# Tuning a minibinder against a yeast phosphopantetheinyl transferase

A lone tryptophan lies among the phenylalanines, isoleucines and basic side chains that make up this largely helical binding site. The target is a 4'-phosphopantetheinyl transferase domain-containing protein from Saccharomycetales, possibly just one domain of it, and the binder was an 81-residue miniprotein. None of these binders was made or assayed, so every structure and outcome here was computed rather than measured.

Target sequence: MSRQVLGLGNDVVNIQRFRNILVHHGINSSYVKRLTQRILNERHEYPRFASLLPKGISGEISGDKIDSSTLHRCCQILAGSWASKEALFKSLDPHHQKHFVFKNWYKWNDENGKPNIQIDRSVAPSDNMTEDQFMLSISHDGDMLIATVLRIGNVELPDR

Starting binder: DREVRRLRRELMRAYRRFERSGTKEDLRAASRAFKAAQRAEPLDELIEFANKEGVDSSVIIFFKLSDEENFDDFAELLTND

The two are predicted to dock like this:
Amino acid sequence: MSRQVLGLGNDVVNIQRFRNILVHHGINSSYVKRLTQRILNERHEYPRFASLLPKGISGEISGDKIDSSTLHRCCQILAGSWASKEALFKSLDPHHQKHFVFKNWYKWNDENGKPNIQIDRSVAPSDNMTEDQFMLSISHDGDMLIATVLRIGNVELPDR
Amino acid sequence: DREVRRLRRELMRAYRRFERSGTKEDLRAASRAFKAAQRAEPLDELIEFANKEGVDSSVIIFFKLSDEENFDDFAELLTND
């Protein structure tokens, strides 16, 4: 048995694109709620995003105000999750790409702050399951965020 | 099979039009072409073909997830209009 890189994916996203969507529709809008719930894992990602939402503020654009640093943090969460899962998708074989759903996967940081990506076993069907491991790296500069995913699995080497 | 090859060609024509225009109208046409092709062959084989042809993975994911009821939920992430 040998550990091999079986797939590699990356994705680059402009965080400003998420900002434009959130501002246009309003961060508390039903549109934004549906969009974020399709991208973010319900158990491991959405609660953190939701904790940043302003209380008592309508979802309508007109009359709404949101602190710019809070808005930026919301956009970072969405863009980071999006780019990580796009990179993950690119690392998968076609069978697992067939079953891929954004919200069945989640990004999390370990005790050292290292980002990881993982399937949520409580919601994902057995067809999505894999024994492969995934390494995630995220960098950003200004409004650009890049995520890279390596898919690592075991391969039996042929005898000579 | 001839039908699979025809549907793949129609998909790529629609996708390339979207790639040039970036419009929701062209994305919707490409999505419909993908769904038609999906009915004629296994989804994993269609995804493999699309990957080899250089279709953007975010668009492939959109094709598999969207339908007429939820098209707009992701379309703004992929379009310029």

The binder began with three helices against the target. Its third helix lay along the target's P94, Q97 and K98, and its fourth covered F89, F100 and F102. Its fifth reached the tryptophan, W82, along with greasy neighbors such as L35 and I39 and the arginines R17, R34 and R38. Each mutant was compared with the parent sequence, meaning the best design up to that point. Swapped residues always belong to the binder, and the residues they touch belong to the target.

1. The first mutant was L65->Y, in the fourth helix, where the leucine had rested against the target's F102. Predicted affinity rose, and this became the parent sequence. The tyrosine kept F102, added V101 and hydrogen bonded to the backbone of F102. A longer side chain with a polar tip probably found partners that leucine could not.

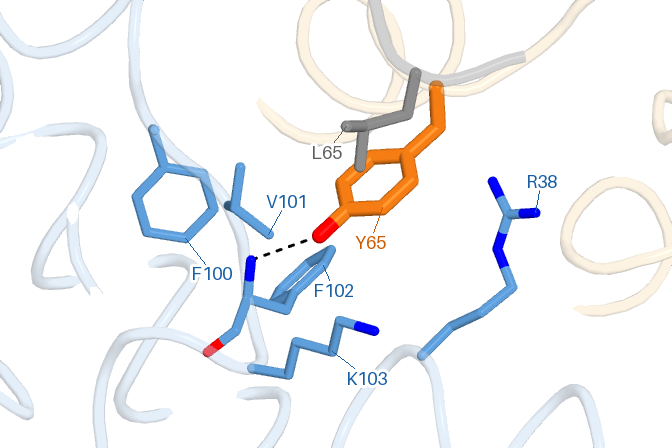
L65->Y beside target residues R38, F100, V101, F102 and K103, with the old side chain in gray, the new one in orange and the target's residues in blue. Here and below, any dashes link polar atoms that lie close in one sampled model; the description keeps to bonds found in a majority of the models.

2. Next door, K64->M replaced a lysine that lay against the target's F89 and K98 and hydrogen bonded to the backbones of K98 and F100. The swap raised predicted affinity and was carried forward. Methionine gave up the hydrogen bonds but still touched F89 and K98. Removing a positive charge from beside a target lysine may have been worth more than those bonds.

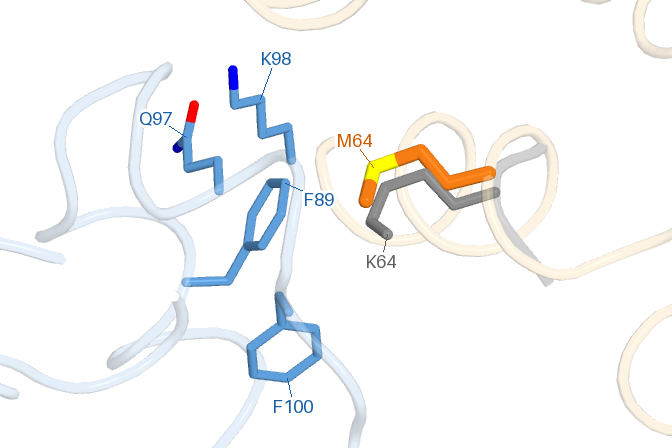
K64->M with the target's F89, Q97, K98 and F100.

3. E48->D shortened an acidic side chain in the third helix that leaned on the target's P94. Predicted affinity held steady, and the parent sequence stayed. Aspartate reached the same proline, suggesting that the extra length was unnecessary. Elsewhere, the binder's N70 lost touch with R38 at no evident cost.

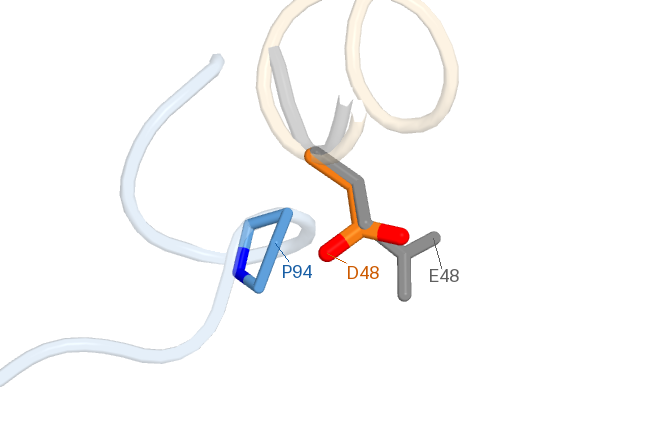
E48->D next to the target's P94.

4. In the same helix, L43->M changed a leucine that sat against the target's K98. There was no real change in predicted affinity, so leucine remained. Methionine made the same contact, and either side chain could presumably cover the greasy stem of the lysine.

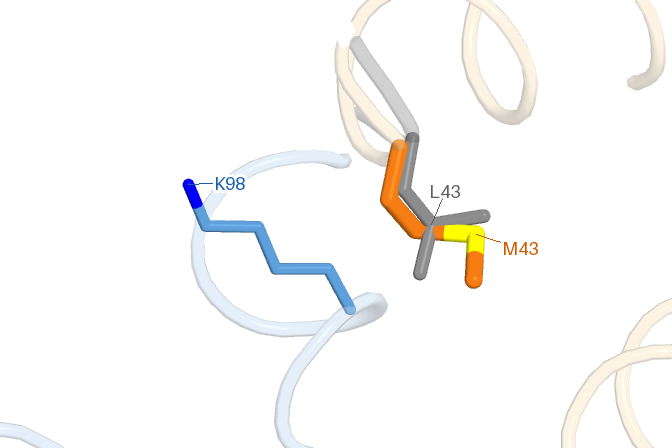
L43->M next to the target's K98.

5. F74->V shrank a fifth-helix phenylalanine that nestled among the target's L35, R38, I39, W82 and F102. Predicted affinity was about level with that of the parent sequence, which kept its place. Valine touched only R38 and W82. The contacts do not explain why so much packing could be lost so cheaply.

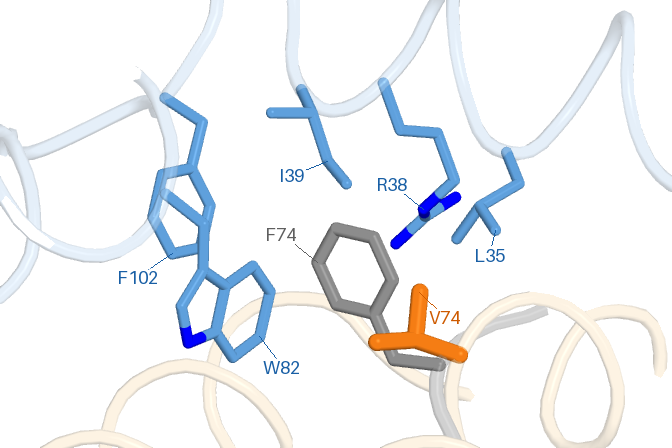
F74->V among the target's L35, R38, I39, W82 and F102.

6. The leucine replaced in L78->M, also in the fifth helix, only grazed the target's R17. Predicted affinity fell, and the swap was dropped. Methionine settled against W82, which might have looked like a gain. The contacts give no clear reason for the decline, a reminder that touching an aromatic residue does not guarantee an improvement.

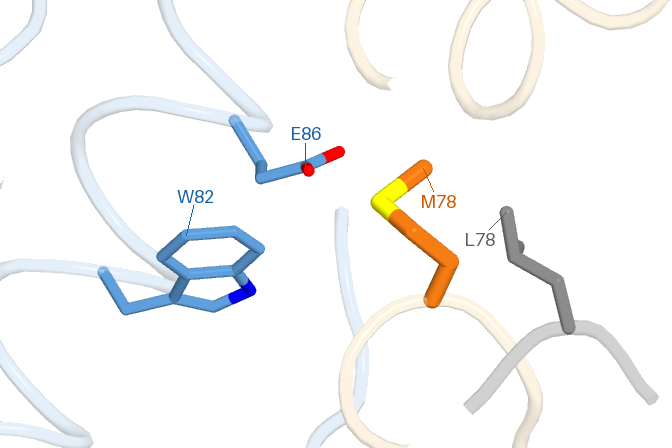
L78->M near the target's W82 and E86, with the parent binder overlaid on the mutant's model.

7. L77->I rearranged a side chain that touched the target's F18, I21 and W82, at a position whose backbone hydrogen bonded to R17. The mutant matched the parent sequence in predicted affinity and was not adopted. Isoleucine kept W82 and the backbone bond while trading F18 and I21 for L35. The binder also lost N70's contact with R38 and T79's bond to R17. This hydrophobic patch seemed able to accommodate either shape.

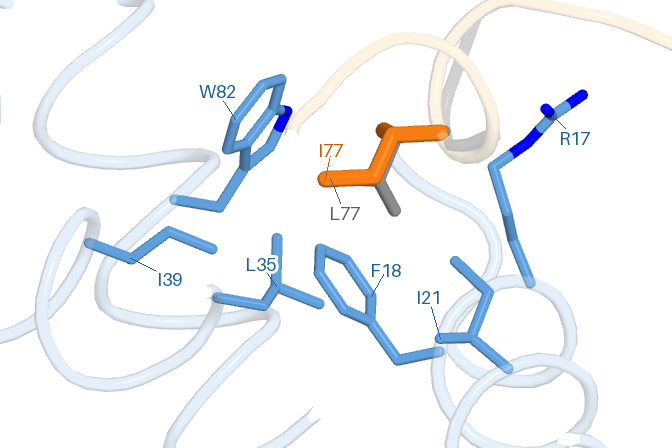
L77->I with the target's R17, F18, I21, L35, I39 and W82.

8. E76->V altered a fifth-helix glutamate that lay on the target's I21, hydrogen bonded to H25 and Y31, and bonded to R17 through its backbone. Down went predicted affinity, and glutamate stayed. Valine preserved the I21 contact and the backbone bond, but it had no polar group to offer H25 or Y31. Losing those partners was the likely cost.

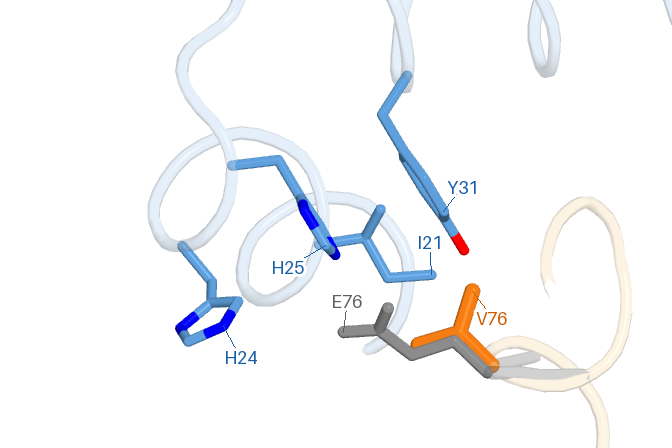
E76->V with the target's I21, H24, H25 and Y31.

9. E76->Q replaced the same glutamate, the partner of the target's R17, I21, H25 and Y31, with its neutral amide. Predicted affinity fell here too, leaving the parent sequence unchanged. Glutamine retained only the I21 contact. Taken with valine, this suggested that the position needed the carboxylate itself, since similar length and polarity did not preserve the hydrogen bonds.

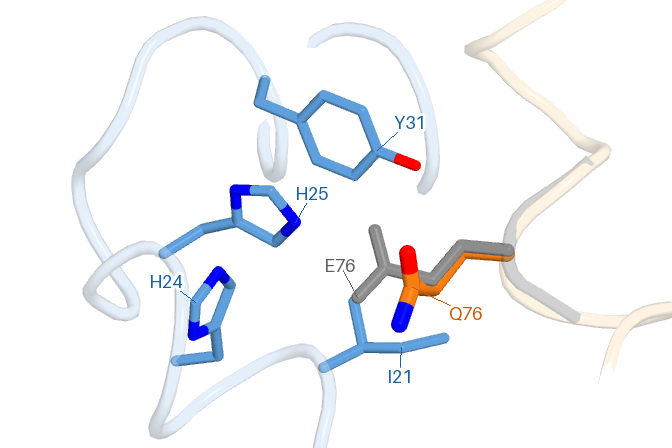
E76->Q with the target's I21, H24, H25 and Y31.

10. S58->L enlarged a fourth-helix serine whose backbone hydrogen bonded to the target's E86. The mutant had lower predicted affinity and was set aside. Leucine pressed against W82 and E86, and the backbone bond disappeared. The binder's D56 came close to the like-charged E86, its I60 left F89, and its M64 picked up Q97. The added bulk may have nudged the helix out of a better position.

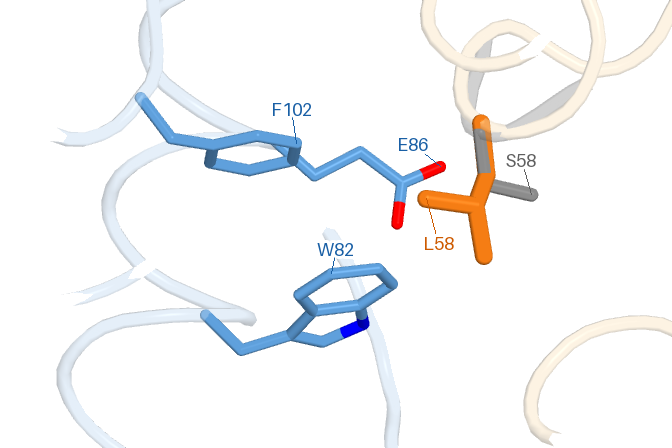
S58->L with the target's W82, E86 and F102.

11. Y65->D revisited the tyrosine introduced earlier, which in the model of the current parent sequence lay against the target's R38. Predicted affinity rose, making this the new parent sequence. Aspartate formed a salt bridge with R38 and also hydrogen bonded to it through the backbone. Meanwhile, the binder's I60 lost F89, and M64 lost both F89 and K98. Pairing with the arginine's charge apparently outweighed that packing. Both tyrosine and aspartate had brought a polar group that the original leucine lacked.

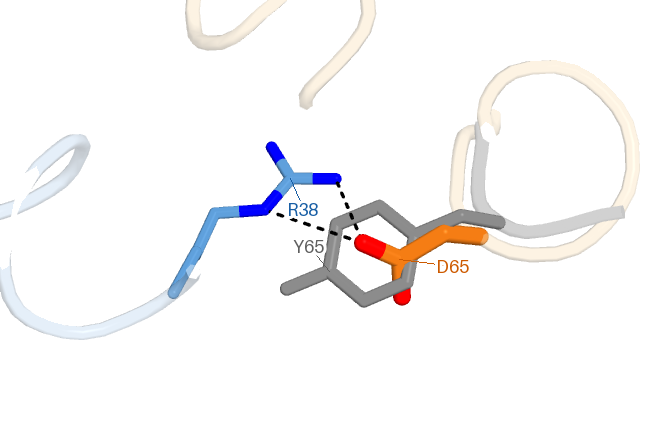
Y65->D next to the target's R38.

12. F74->L put an aliphatic side chain in place of the ring that sat among the target's L35, R38, I39, W82 and F102. Predicted affinity barely moved, and phenylalanine was retained. Leucine touched just R38 and I39, while the binder's M64 regained F89 and K98 and its S66 hydrogen bonded to R38. As with valine, a smaller nonpolar residue appeared sufficient.

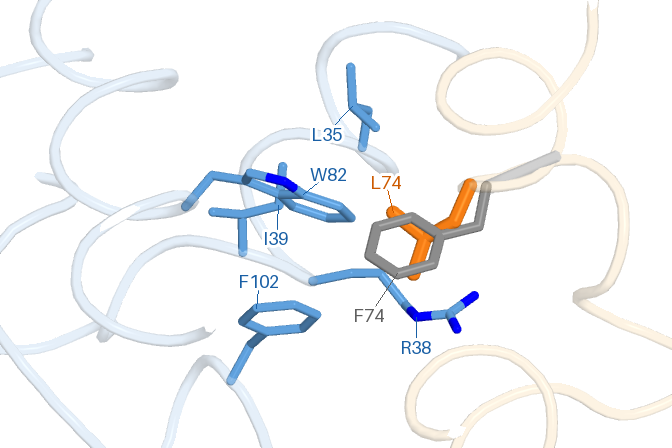
F74->L among the target's L35, R38, I39, W82 and F102.

13. In the binder's tail, T79->E replaced a threonine whose backbone hydrogen bonded to the target's R17. This brought a fall in predicted affinity, so threonine stayed. Glutamate merely brushed R17 and formed no salt bridge, although M64 recovered its contact with K98. The lost backbone bond may have contributed, but it also vanished in L77->I without a penalty, so it is unlikely to be the whole explanation.

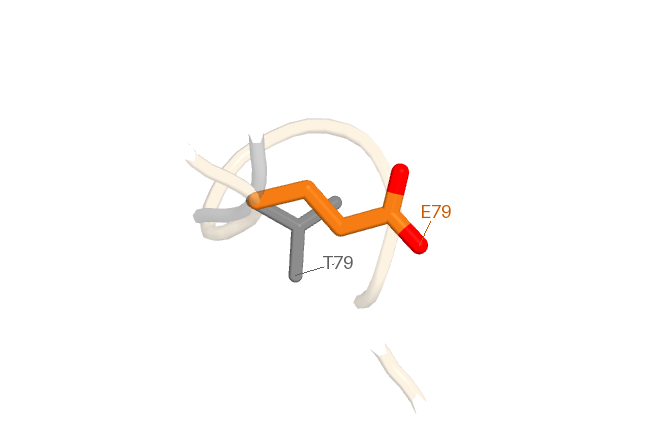
T79->E, with no target residue close enough to be drawn.

14. F74->E placed a charge where the phenylalanine met the target's L35, R38, I39, W82 and F102. Predicted affinity fell sharply, and the mutant was discarded. The binder adopted a different pose, in which the glutamate had no consistent contact with the target. Valine and leucine had both been tolerated, so the likely problem was putting a carboxylate in a mostly greasy pocket, even one with an arginine at its edge.

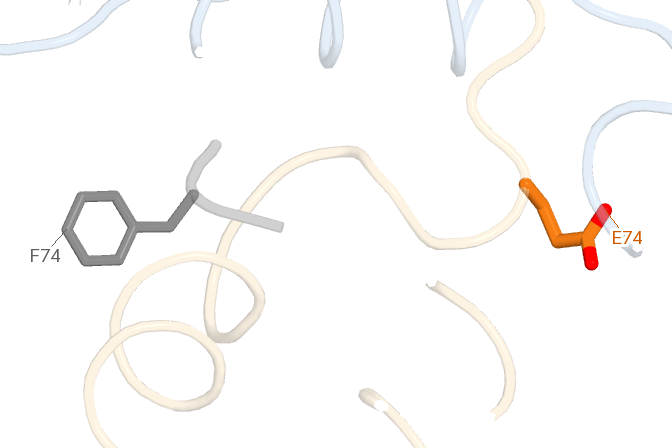
F74->E, with the parent binder overlaid on the mutant's model and no target residue close enough to be drawn.

15. S57->Y added a large ring to the fourth helix, where serine had touched the target's F89 and K90. Predicted affinity declined, and the swap was not kept. Tyrosine had the same partners, while the binder's I60 returned to F89 and M64 returned to F89 and K98. These contacts do not account for the result, though the ring may have been an awkward fit.

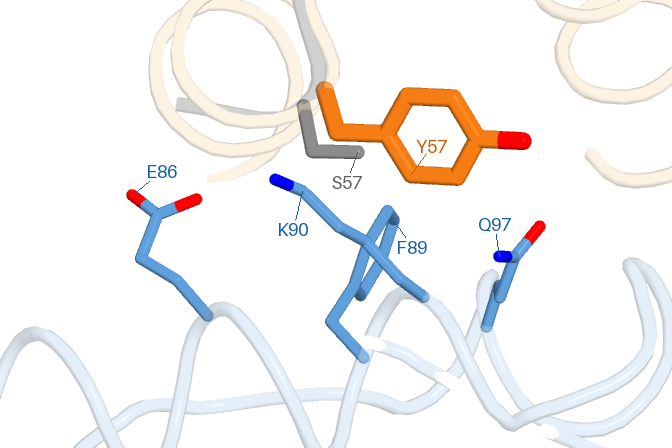
S57->Y with the target's E86, F89, K90 and Q97.

16. D73->E lengthened a fifth-helix aspartate that lay against the target's R34 and R38 and formed salt bridges with both. The result was essentially a tie in predicted affinity, and aspartate remained. Glutamate kept both bridges and reached Y31 and L35. Elsewhere, the binder's S66 bonded to R38 and E76 to Y31, while D65 lost its backbone bond to R38. The shared negative charge probably mattered more than side-chain length.

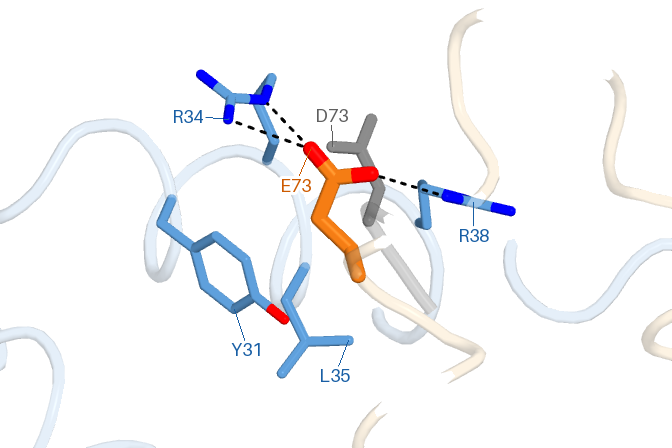
D73->E with the target's Y31, R34, L35 and R38.

17. N80->Y changed a tail asparagine that made only glancing contact with the target's R17. Predicted affinity was little changed, and the parent sequence stood. Tyrosine lay against R17, and the binder's M64 touched F89 again. Extra packing from a presumably flexible tail seemed to count for little.

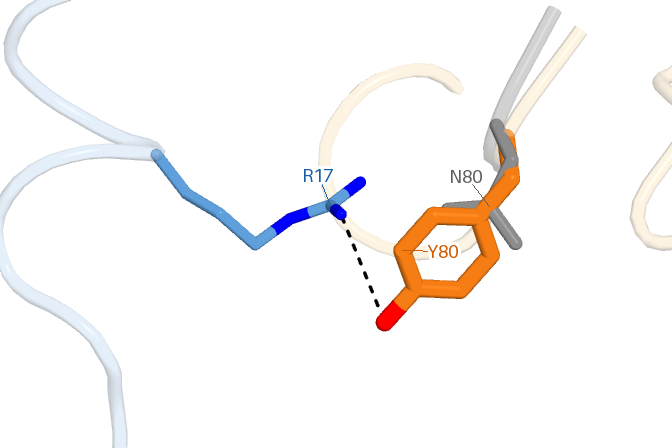
N80->Y next to the target's R17.

The best design overall was the mutant from step 11. It differed from the start by K64->M/L65->D, with position 65 having passed through tyrosine along the way. Its predicted affinity was far higher than that of the starting binder, and its interface was modelled with confidence.

Final binder: DREVRRLRRELMRAYRRFERSGTKEDLRAASRAFKAAQRAEPLDELIEFANKEGVDSSVIIFFMDSDEENFDDFAELLTND

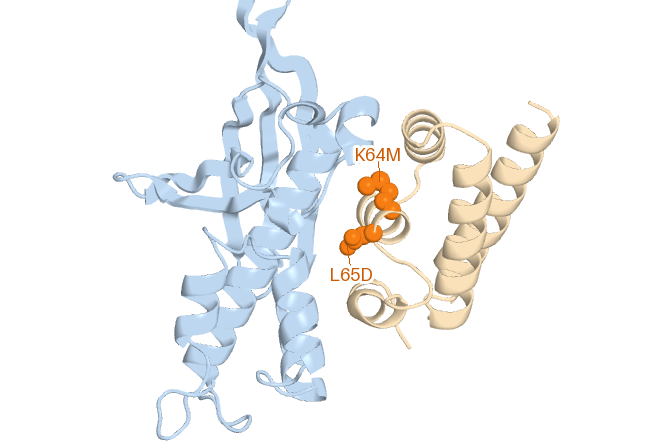
The whole final complex, with the target in pale blue, the binder in pale orange and the side chains that differ from the start as orange spheres.

For this target, the predictions favored a nonpolar center bordered by well-placed acids. In the final model, the binder's F74 and L77 covered the patch around the target's W82, L35 and I39, while I61 sat on F89, F100 and F102. Position 74 accepted phenylalanine, leucine or valine, and position 77 accepted leucine or isoleucine. At the border, the favored residues were aspartate at 65 for the target's R38, either acid at 73 for R34 and R38, and glutamate at 76 for H25.

Methionine was preferred to lysine at binder position 64. It made no steady contact in the final model, so its value may have come from removing a positive charge near a basic surface. The third helix supported the interface along the target's P94, Q97 and K98, and tolerated conservative swaps at 43 and 48.

Above all, the predictions argued against an acid at binder position 74. They also disfavored neutralizing E76, putting bulky residues in place of the serines at 57 and 58, and introducing methionine at 78 or glutamate at 79. Added contacts alone were a poor guide, and negative charge was favored where it had a specific partner to meet.